The binder covers one flank of a bacterial putative pre-16S rRNA nuclease: the exposed side of a helix, the loop that follows it, and the edge of a neighbouring strand. This surface offers both nonpolar side chains and open backbone groups. Every structure and binding outcome here is computed, with nothing measured.

Target sequence: MRILGIDFGKKRVGLSLTDEKGMMAFPHGVYENDFTLLKRVVALINEKGVGEIVIGHSLDKAGKPNEIHKRVEEFVTDLTLETGLPIHLEPEQYTTQAALRIQGRNAMTDAAAATLILENFITRHKNN

Starting minibinder, 86 residues: MIAIIAILRFKARQAKTEEEQYAIIQIIRGPIKAGRREMEKIEEKNGGGDKNSPPYIPLDYYVEELKKIIKELVQRILQKQIEENQ

Computed backbone of the complex, before any changes:
């Protein structure tokens, strides 16, 4: 089953997908973070046969949720309701993701961030 | 409706493992989706605006309370993942 990687941003959401065996991550695209987002992601999940979802998250310096994390939590709640699929948080160093977004705030940068999120998840959960 | 909500809330709060929590999520997803489909039918017949009709109000309450249970379960699942990642 494929794994879907998500880089959740305020304005745009970067997307990545694995191969059918969940071993290699590839950039897929970027969706606008508007009212259509949930429906479009659910449609992609069904179209590609996604069985697991990985979404990046960040916390403040004290390890507490920031505003974007609360929006991620709401999206995960909705996505869990719609799909019933397991959703995993992949922690991100805030400075790395901020640097990618500052450098290129476009579809290539957002999709690359989603790919890195998914690659990190695969690396951490592969039997070494 | 109210008794069902209370039972599911109690069971959700007793669920300790991620497996138990997802099992409860699977149980309540169906009723939520069915309730939303019924609310959409009411909205279409009323031109999309009569959210104050008697059939809509109790159904909206039921769906919203079940969604709160999913929200609590998801919050606990994600918090445990954050803790395990540290």
């Amino acid at each position: 089953m494929r794994i879907l990687g998500i880089d959740f941003g305020k304005k745009r959401v970067g997307l990545s997908l694995t191969d059918e065996k969940g071993m290699m991550a590839f950039p897929h695209g970027v969706y606008e973070n508007d009212f259509t987002l949930l429906k479009r992601v659910v449609a992609l999940i069904n179209e590609k046969g996604v069985g697991e979802i990985v979404i990046g998250h960040s916390l403040d310096k004290a390890g507490k949720p920031n505003e974007i994390h609360k929006r991620v939590e709401e999206f995960v709640t909705d996505l869990t309701l719609e799909t019933g699929l397991p959703i995993h948080l992949e922690p991100e160093q805030y400075t790395t993701q901020a640097a990618l977004r500052i450098q290129g705030r476009n579809a290539m940068t957002d999709a690359a961030a989603a790919t890195l999120i998914l690659e990190n998840f695969i690396t951490r959960h592969k039997n070494n | 409706m109210i008794a069902i909500i209370a039972i599911l809330r109690f069971k959700a709060r007793q669920a300790k493992t991620e497996e138990e929590q997802y099992a409860i999520i699977q149980i309540i997803r169906g009723p939520i989706k069915a309730g939303r489909r019924e609310m959409e039918k009411i909205e279409e017949k009323n031109g999309g605006g009569d959210k104050n009709s008697p059939p809509y109000i109790p159904l909206d309450y039921y769906v919203e309370e079940l969604k709160k249970i999913i929200k609590e379960l998801v919050q606990r699942i994600l918090q445990k993942q954050i803790e395990e990642n540290q």

The target helix presents Glu73, Val76, Thr77, Thr80, Leu81 and Glu82, the loop holds Gly84 to Pro86, and the strand runs from Ile87 to Leu89. The binder meets them with its second and third helices. Each mutant is built on the baseline, the best design so far. Changes are always in the binder, and the residues they contact belong to the target.

## Mutant 1

Arg29Ile replaces an arginine that lies against Leu81, Thr83 and Gly84 and hydrogen bonds to the backbone of Leu81 and Glu82. Asp50Ala and Pro55Gly alter residues with no lasting target contact. Predicted binding is about unchanged, so the baseline stays. Ile29 only grazes the end of the target helix, suggesting that the arginine's hydrogen bonds are dispensable.

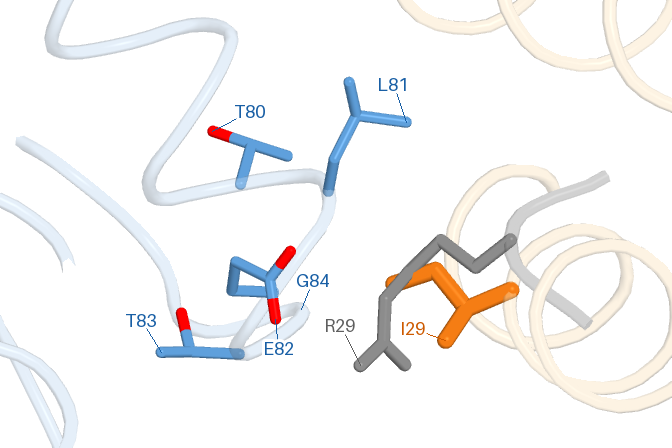
Arg29Ile near target Thr80 to Gly84, with the old side chain gray, the new one orange and target residues blue. Here and below, any dashes link polar atoms that lie close in one sampled model; the text counts only contacts that most of the models share.

## Mutant 2

Arg29Leu changes the same arginine, alongside Glu38Gln and Glu72Ser, both off the interface. The set is predicted to strengthen binding and becomes the baseline. Leu29 rests against Leu81, and binder Tyr22 gains contact with Leu85, while binder Lys33 loses its bond to the Glu82 backbone. Pairing two leucines plausibly buries nonpolar surface, though the other changes may contribute.

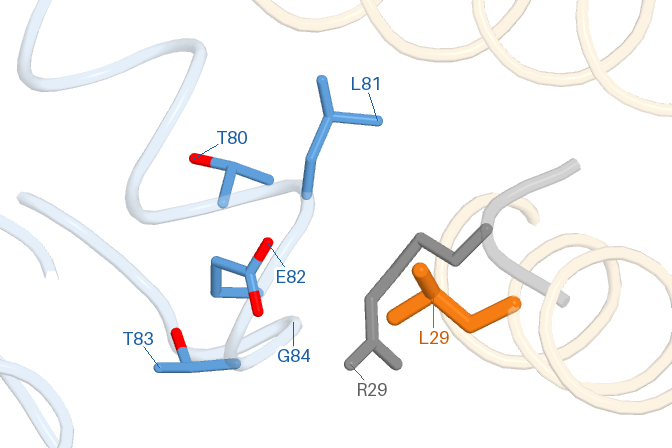
Arg29Leu beside target Thr80 to Gly84.

## Mutant 3

Tyr22Leu, Gln26His and Asn85His come together. Tyr22 covers Leu85 and Pro86 and hydrogen bonds to the Ile87 backbone. Gln26 bonds to the Gly84 backbone, while Asn85 bonds to that of Leu89 and touches Pro91. This combination is expected to hurt badly. No reliable binding mode emerges, perhaps because several backbone partners are disturbed at once; leucine, for one, has no hydroxyl to offer.

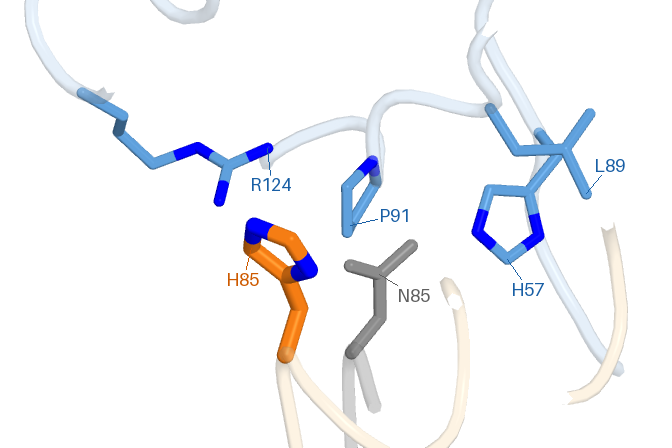
Asn85His overlaid on the baseline pose, with target His57, Leu89, Pro91 and Arg124.

## Mutant 4

Glu18Tyr alters a residue that brushes His88, Gln26Ala removes the amide bonded to Gly84, and Gln81Leu replaces a glutamine bonded to the backbone of Ile87 and Leu89. Binding is predicted to weaken sharply, and the binder's placement becomes uncertain. Neither alanine nor leucine can hydrogen bond through its side chain, which probably leaves the loop and strand edge without partners.

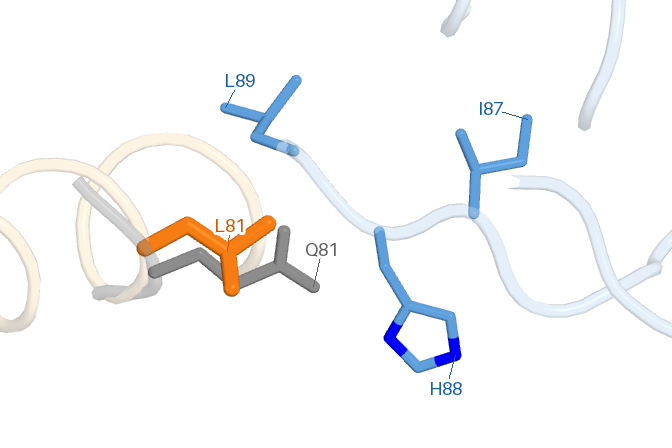
Gln81Leu overlaid on the baseline pose, with target Ile87, His88 and Leu89.

## Mutant 5

Gln26His and Gln81Leu alter the same backbone-binding glutamines, now with Lys67Val, whose lysine leans on Leu81. The mutant is expected to hurt greatly and yields no trustworthy complex. Gln81Leu is shared with the previous mutant, making the loss of its strand bonds a suspect, though it is not isolated.

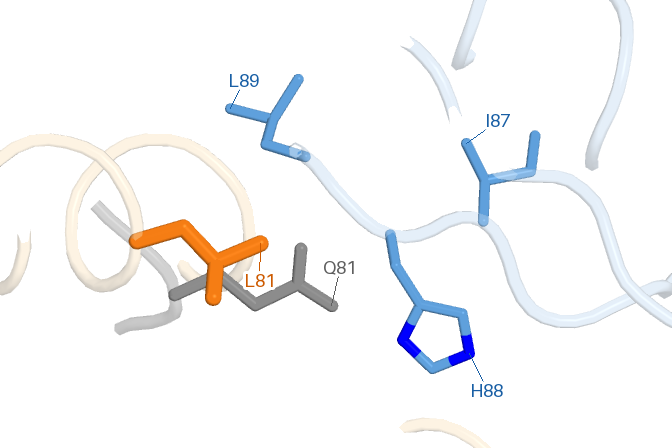
Gln81Leu with target Ile87, His88 and Leu89.

## Mutant 6

Gln26His at the Gly84 contact is joined by Ile69Val, off the interface, and Asn85Gln, at the contact with Leu89 and Pro91. The expected effect is neutral, and the baseline stands. His26 keeps the Gly84 bond, while Gln85 keeps the asparagine's contacts and also bonds to His57. Both positions apparently accept another hydrogen bond donor, so His26 alone is unlikely to explain mutants 3 and 5.

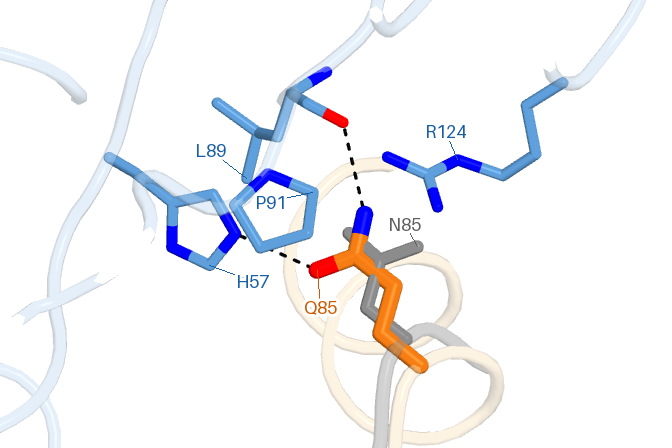
Asn85Gln among target His57, Leu89, Pro91 and Arg124.

## Mutant 7

Leu29His changes the leucine on Leu81, and Val74Phe enlarges a valine seated against Thr77 and Thr80. A large loss of binding is predicted, with no dependable docking arrangement. A phenyl ring may not fit between the closely apposed helices, and histidine is a more polar partner for Leu81. Either could be responsible.

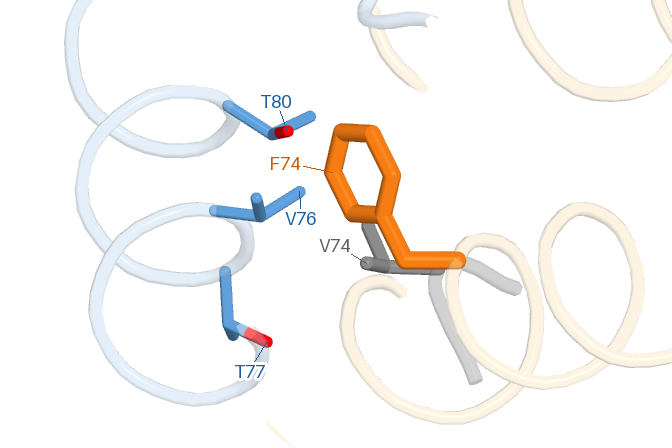
Val74Phe overlaid on the baseline pose, with target Val76, Thr77 and Thr80.

## Mutant 8

Ile70Val shortens a residue touching Leu81, Lys71Phe replaces one touching Thr77, and Gln86Phe changes the binder's last residue, which skims Leu59 and Gly63. Together they are predicted to weaken binding severely. Yet Val70 and Phe71 keep the same partners, and Phe86 still skims Leu59, so the contacts do not explain the drop.

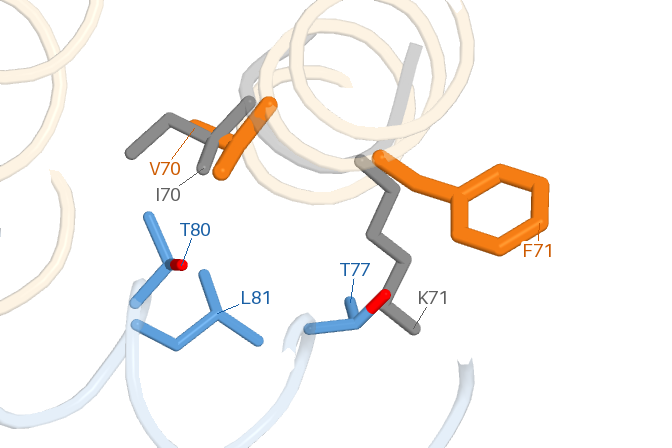
Ile70Val and Lys71Phe facing target Thr77, Thr80 and Leu81.

## Mutant 9

Gln26Asn shortens the side chain bonded to Gly84, and Ile28Thr alters a residue without a steady target partner. The pair is expected to help and is carried into the new baseline. Asn26 retains the backbone bond and also sits against Gly84. Glycine leaves room for a close approach, which may suit a shorter, less flexible amide, although Thr28 could also matter.

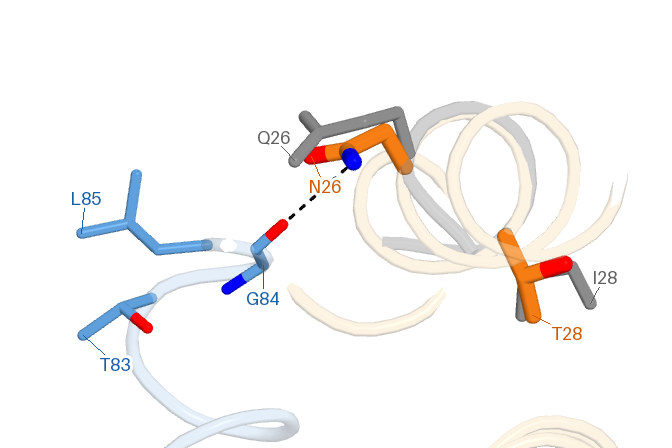
Gln26Asn and Ile28Thr with target Thr83, Gly84 and Leu85.

## Mutant 10

Asn26His replaces that short amide at Gly84, while Lys33Arg and Gly35Leu change residues that currently make no steady contact. This mutant is predicted to weaken binding. His26 preserves the Gly84 contacts and Arg33 brushes Glu82 and Thr83, but binder Tyr22 slips off Leu85, as it does in mutant 6. The ring may fit this loop less neatly than asparagine, though its effect cannot be separated from the rest.

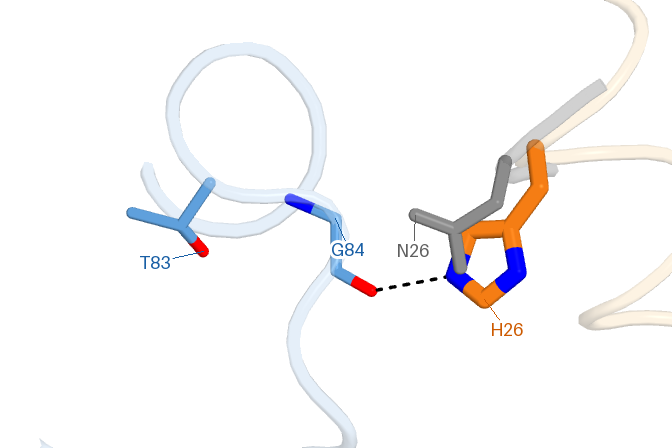
Asn26His next to target Thr83 and Gly84.

## Mutant 11

Arg36Ser removes a salt bridge to Glu82. Asn85Ala removes an amide that, in this baseline, bonds to His57 and the Leu89 backbone and touches Pro91. Gln86Asn shortens the residue near Leu59 and Gly63. The changes are expected to hurt considerably, and the binder shifts position. Ser36 loses touch with the target, Ala85 and Asn86 only graze the loop from Leu59 to Gly63, and contacts with Thr77, Gly84 and Leu85 loosen. Losing the amide at 85 may release this end of the helix.

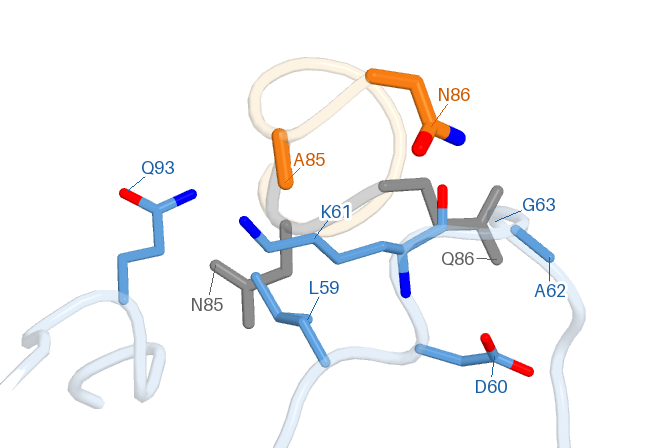
Asn85Ala and Gln86Asn near target Leu59 to Gly63 and Gln93, with the old binder overlaid on the new pose.

## Mutant 12

Ile4Thr lies away from the target, Leu29Ile changes the partner of Leu81, and Asn85Gln lengthens the amide at His57, Leu89 and Pro91. Little difference in binding is predicted, so none is adopted. Ile29 and Gln85 reproduce the old contacts, suggesting that nonpolar character at 29 and an amide at 85 matter more than exact shape.

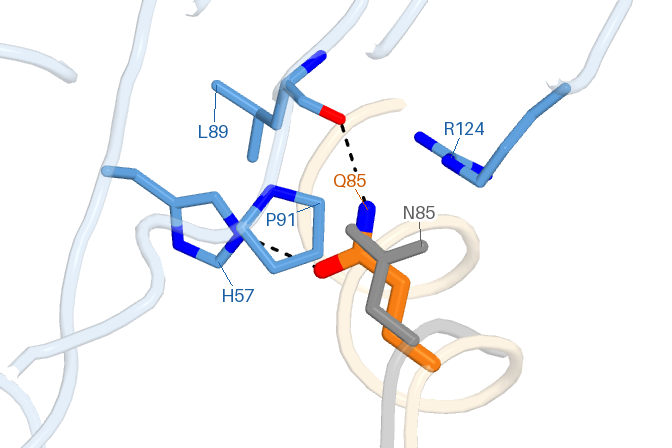
Asn85Gln with target His57, Leu89, Pro91 and Arg124.

## Mutant 13

Glu18Leu, Ile70Tyr and Asn85Ser change, respectively, the light touch on His88, a contact with Leu81, and the amide bridging His57 and Leu89. Predicted binding weakens greatly, and no convincing complex forms in the model. Serine is probably too short to span the asparagine's partners, and tyrosine may crowd Leu81.

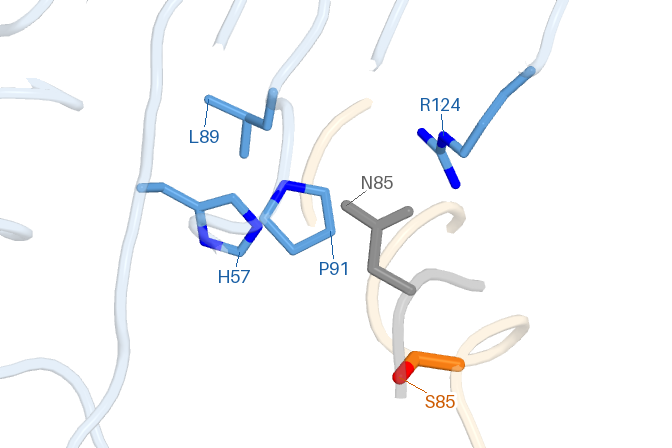
Asn85Ser overlaid on the baseline pose, with target His57, Leu89, Pro91 and Arg124.

## Mutant 14

Glu18Lys reverses a charge near His88, Tyr22Arg replaces the ring on Leu85 and Pro86 that bonds to Ile87, and Arg36Ala removes the Glu82 salt bridge. The trio is expected to do substantial harm. Lys18 and Ala36 make no steady contact, Arg22 keeps only Pro86, and binder Asn26 loses Gly84. The grip on the loop appears to unravel, plausibly because arginine cannot supply tyrosine's flat ring and precisely placed hydroxyl.

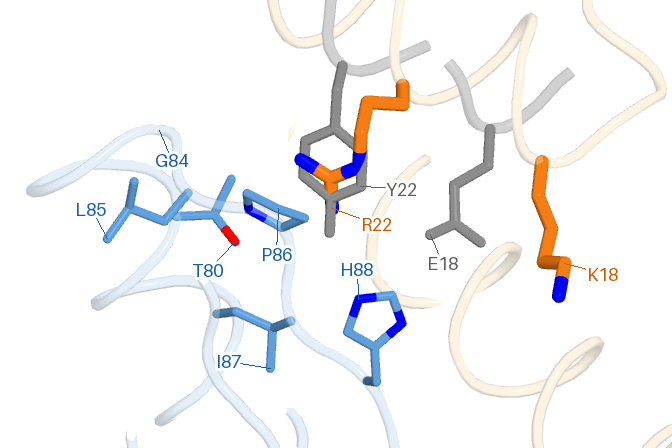
Tyr22Arg and Glu18Lys near target Thr80 and Gly84 to His88.

## Mutant 15

Leu29Lys puts a charge at the Leu81 contact, Val74Ala trims the residue on Thr77 and Thr80, and Asn85Asp converts the amide at His57 and Leu89 to an acid. These are predicted to weaken binding drastically, leaving the binder without a well-defined position. Alanine may leave a gap between the helices, and aspartate cannot donate a hydrogen bond to a backbone carbonyl. The individual costs are unknown.

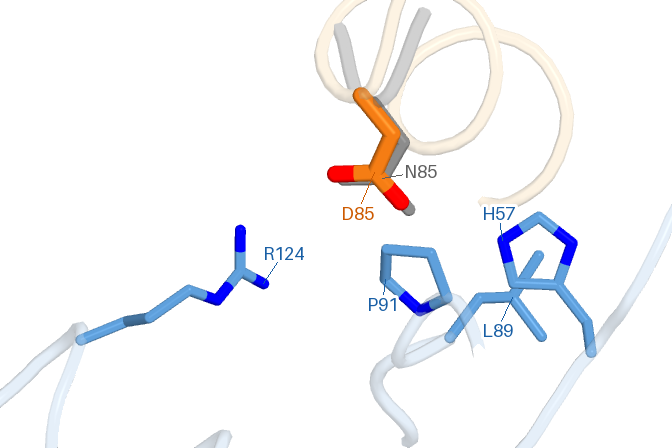
Asn85Asp overlaid on the baseline pose, with target His57, Leu89, Pro91 and Arg124.

## Mutant 16

Lys33Arg and Pro58Val alter residues with no steady target contact, and Arg36Glu reverses the charge that pairs with Glu82. The combination is expected to help, and all three enter the baseline. Arg33 hydrogen bonds to the Leu81 backbone, where a guanidinium group suits the free carbonyls at a helix end. Glu36 makes no steady contact, so the salt bridge appears unnecessary and its loss alone is a poor explanation for mutants 11 and 14. Val58 may steady the binder's third helix. Since Arg33 also appears in mutant 10 without this bond, any benefit probably depends on its surroundings.

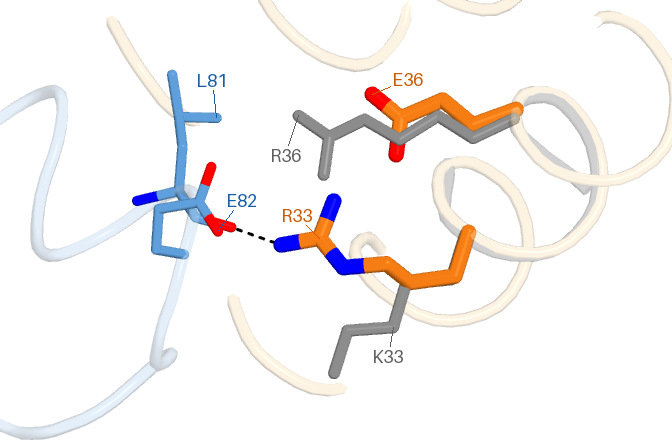
Lys33Arg and Arg36Glu by target Leu81 and Glu82.

## Mutant 17

Tyr22Phe, Gln81Met and Asn85Asp alter the side chains that bond to the backbone of Ile87 and Leu89. A steep fall in binding is predicted. Phe22 still touches Pro86, Met81 lies against His88 and Leu89, and Asp85 retains His57 and Pro91, but their backbone bonds all vanish. Binder Asn26 and Arg33 lose theirs too. Similar size evidently does not make up for missing donors along the strand.

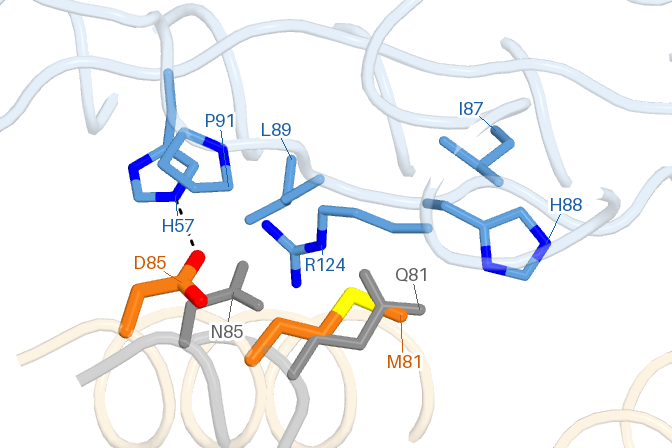
Asn85Asp and Gln81Met with target His57, Ile87 to Leu89, Pro91 and Arg124.

## Mutant 18

Arg33Tyr replaces the arginine bonded to the Leu81 backbone, and Ile70Pro replaces an isoleucine against the same leucine. The pair is expected to hurt heavily, and the modelled placement is unreliable. Proline lacks a backbone NH and likely disrupts the binder's third helix, which obscures any effect of Tyr33.

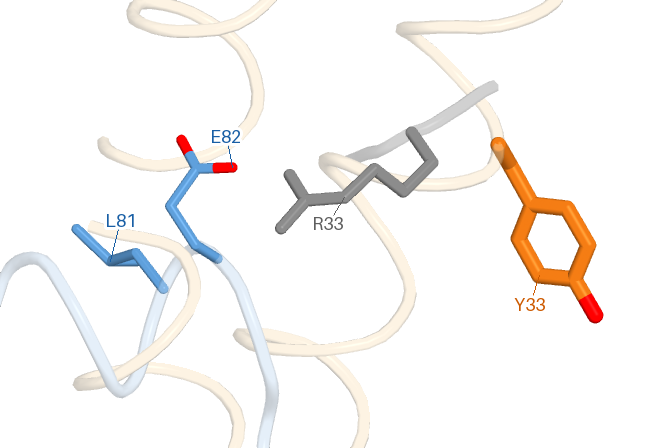
Arg33Tyr overlaid on the baseline pose, with target Leu81 and Glu82.

## Mutant 19

Gln81Met removes the amide bonded to Ile87 and Leu89, and Ile82Met changes a residue nestled against His69 and Leu89. The mutant is predicted to weaken binding. Met81 trades backbone bonds for nonpolar contact with His88 and Leu89, while Met82 keeps only His69. As in mutant 17, nonpolar contact seems a poor substitute for the glutamine's bonds, though Met82 may share the cost.

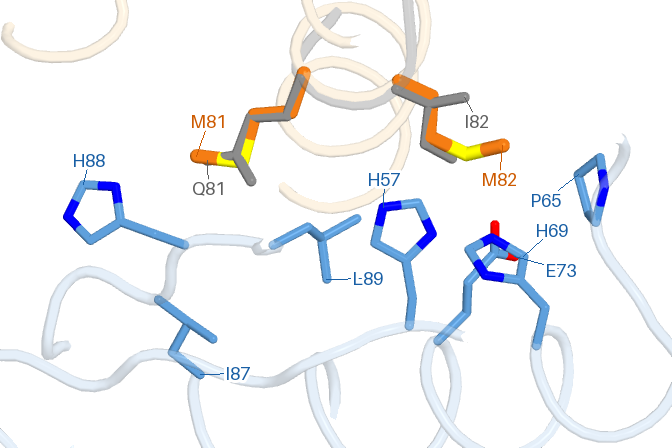
Ile82Met and Gln81Met with target His57, Pro65, His69, Glu73 and Ile87 to Leu89.

## The final design

Mutant 16 is the best overall. It carries Gln26Asn, Ile28Thr, Arg29Leu, Lys33Arg, Arg36Glu, Glu38Gln, Pro58Val and Glu72Ser. Its interface is modelled with confidence, and it is predicted to bind much more strongly than the start.

Final sequence: MIAIIAILRFKARQAKTEEEQYAIINITLGPIRAGERQMEKIEEKNGGGDKNSPPYIVLDYYVEELKKIIKSLVQRILQKQIEENQ

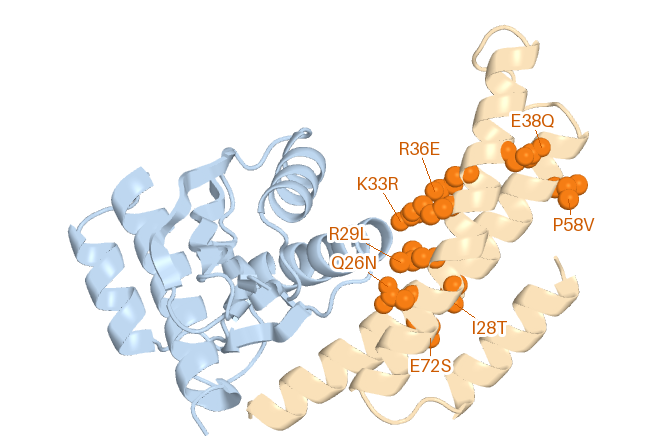
The final complex, with the target pale blue, the binder pale orange and side chains that differ from the start as orange spheres.

## What this target wants

The predictions favor side chains that hydrogen bond to the target's exposed backbone: binder Tyr22 to Ile87, Gln81 to Ile87 and Leu89, and asparagine or glutamine at 85 to Leu89, with His57 as a further partner. Around the end of the target helix, the best design places Asn26 at Gly84 and Arg33 at the Leu81 backbone.

They also favor medium-sized nonpolar residues along that helix. Binder Leu29 (or isoleucine) and Ile70 flank Leu81, Ile25 meets Thr80, Val74 fits against Thr77 and Thr80, and Leu78 and Ile82 cover Leu89. Binder Lys67 and Lys71 add contact with Leu81 and Thr77, while a salt bridge to Glu82 is optional.

The predictions argue against removing the donors at binder positions 22, 81 and 85, resizing Val74, putting histidine or lysine at 29, and placing tyrosine or proline at 70. Because every change comes in combination, the repeated pattern along the strand edge is firmer guidance than any single substitution.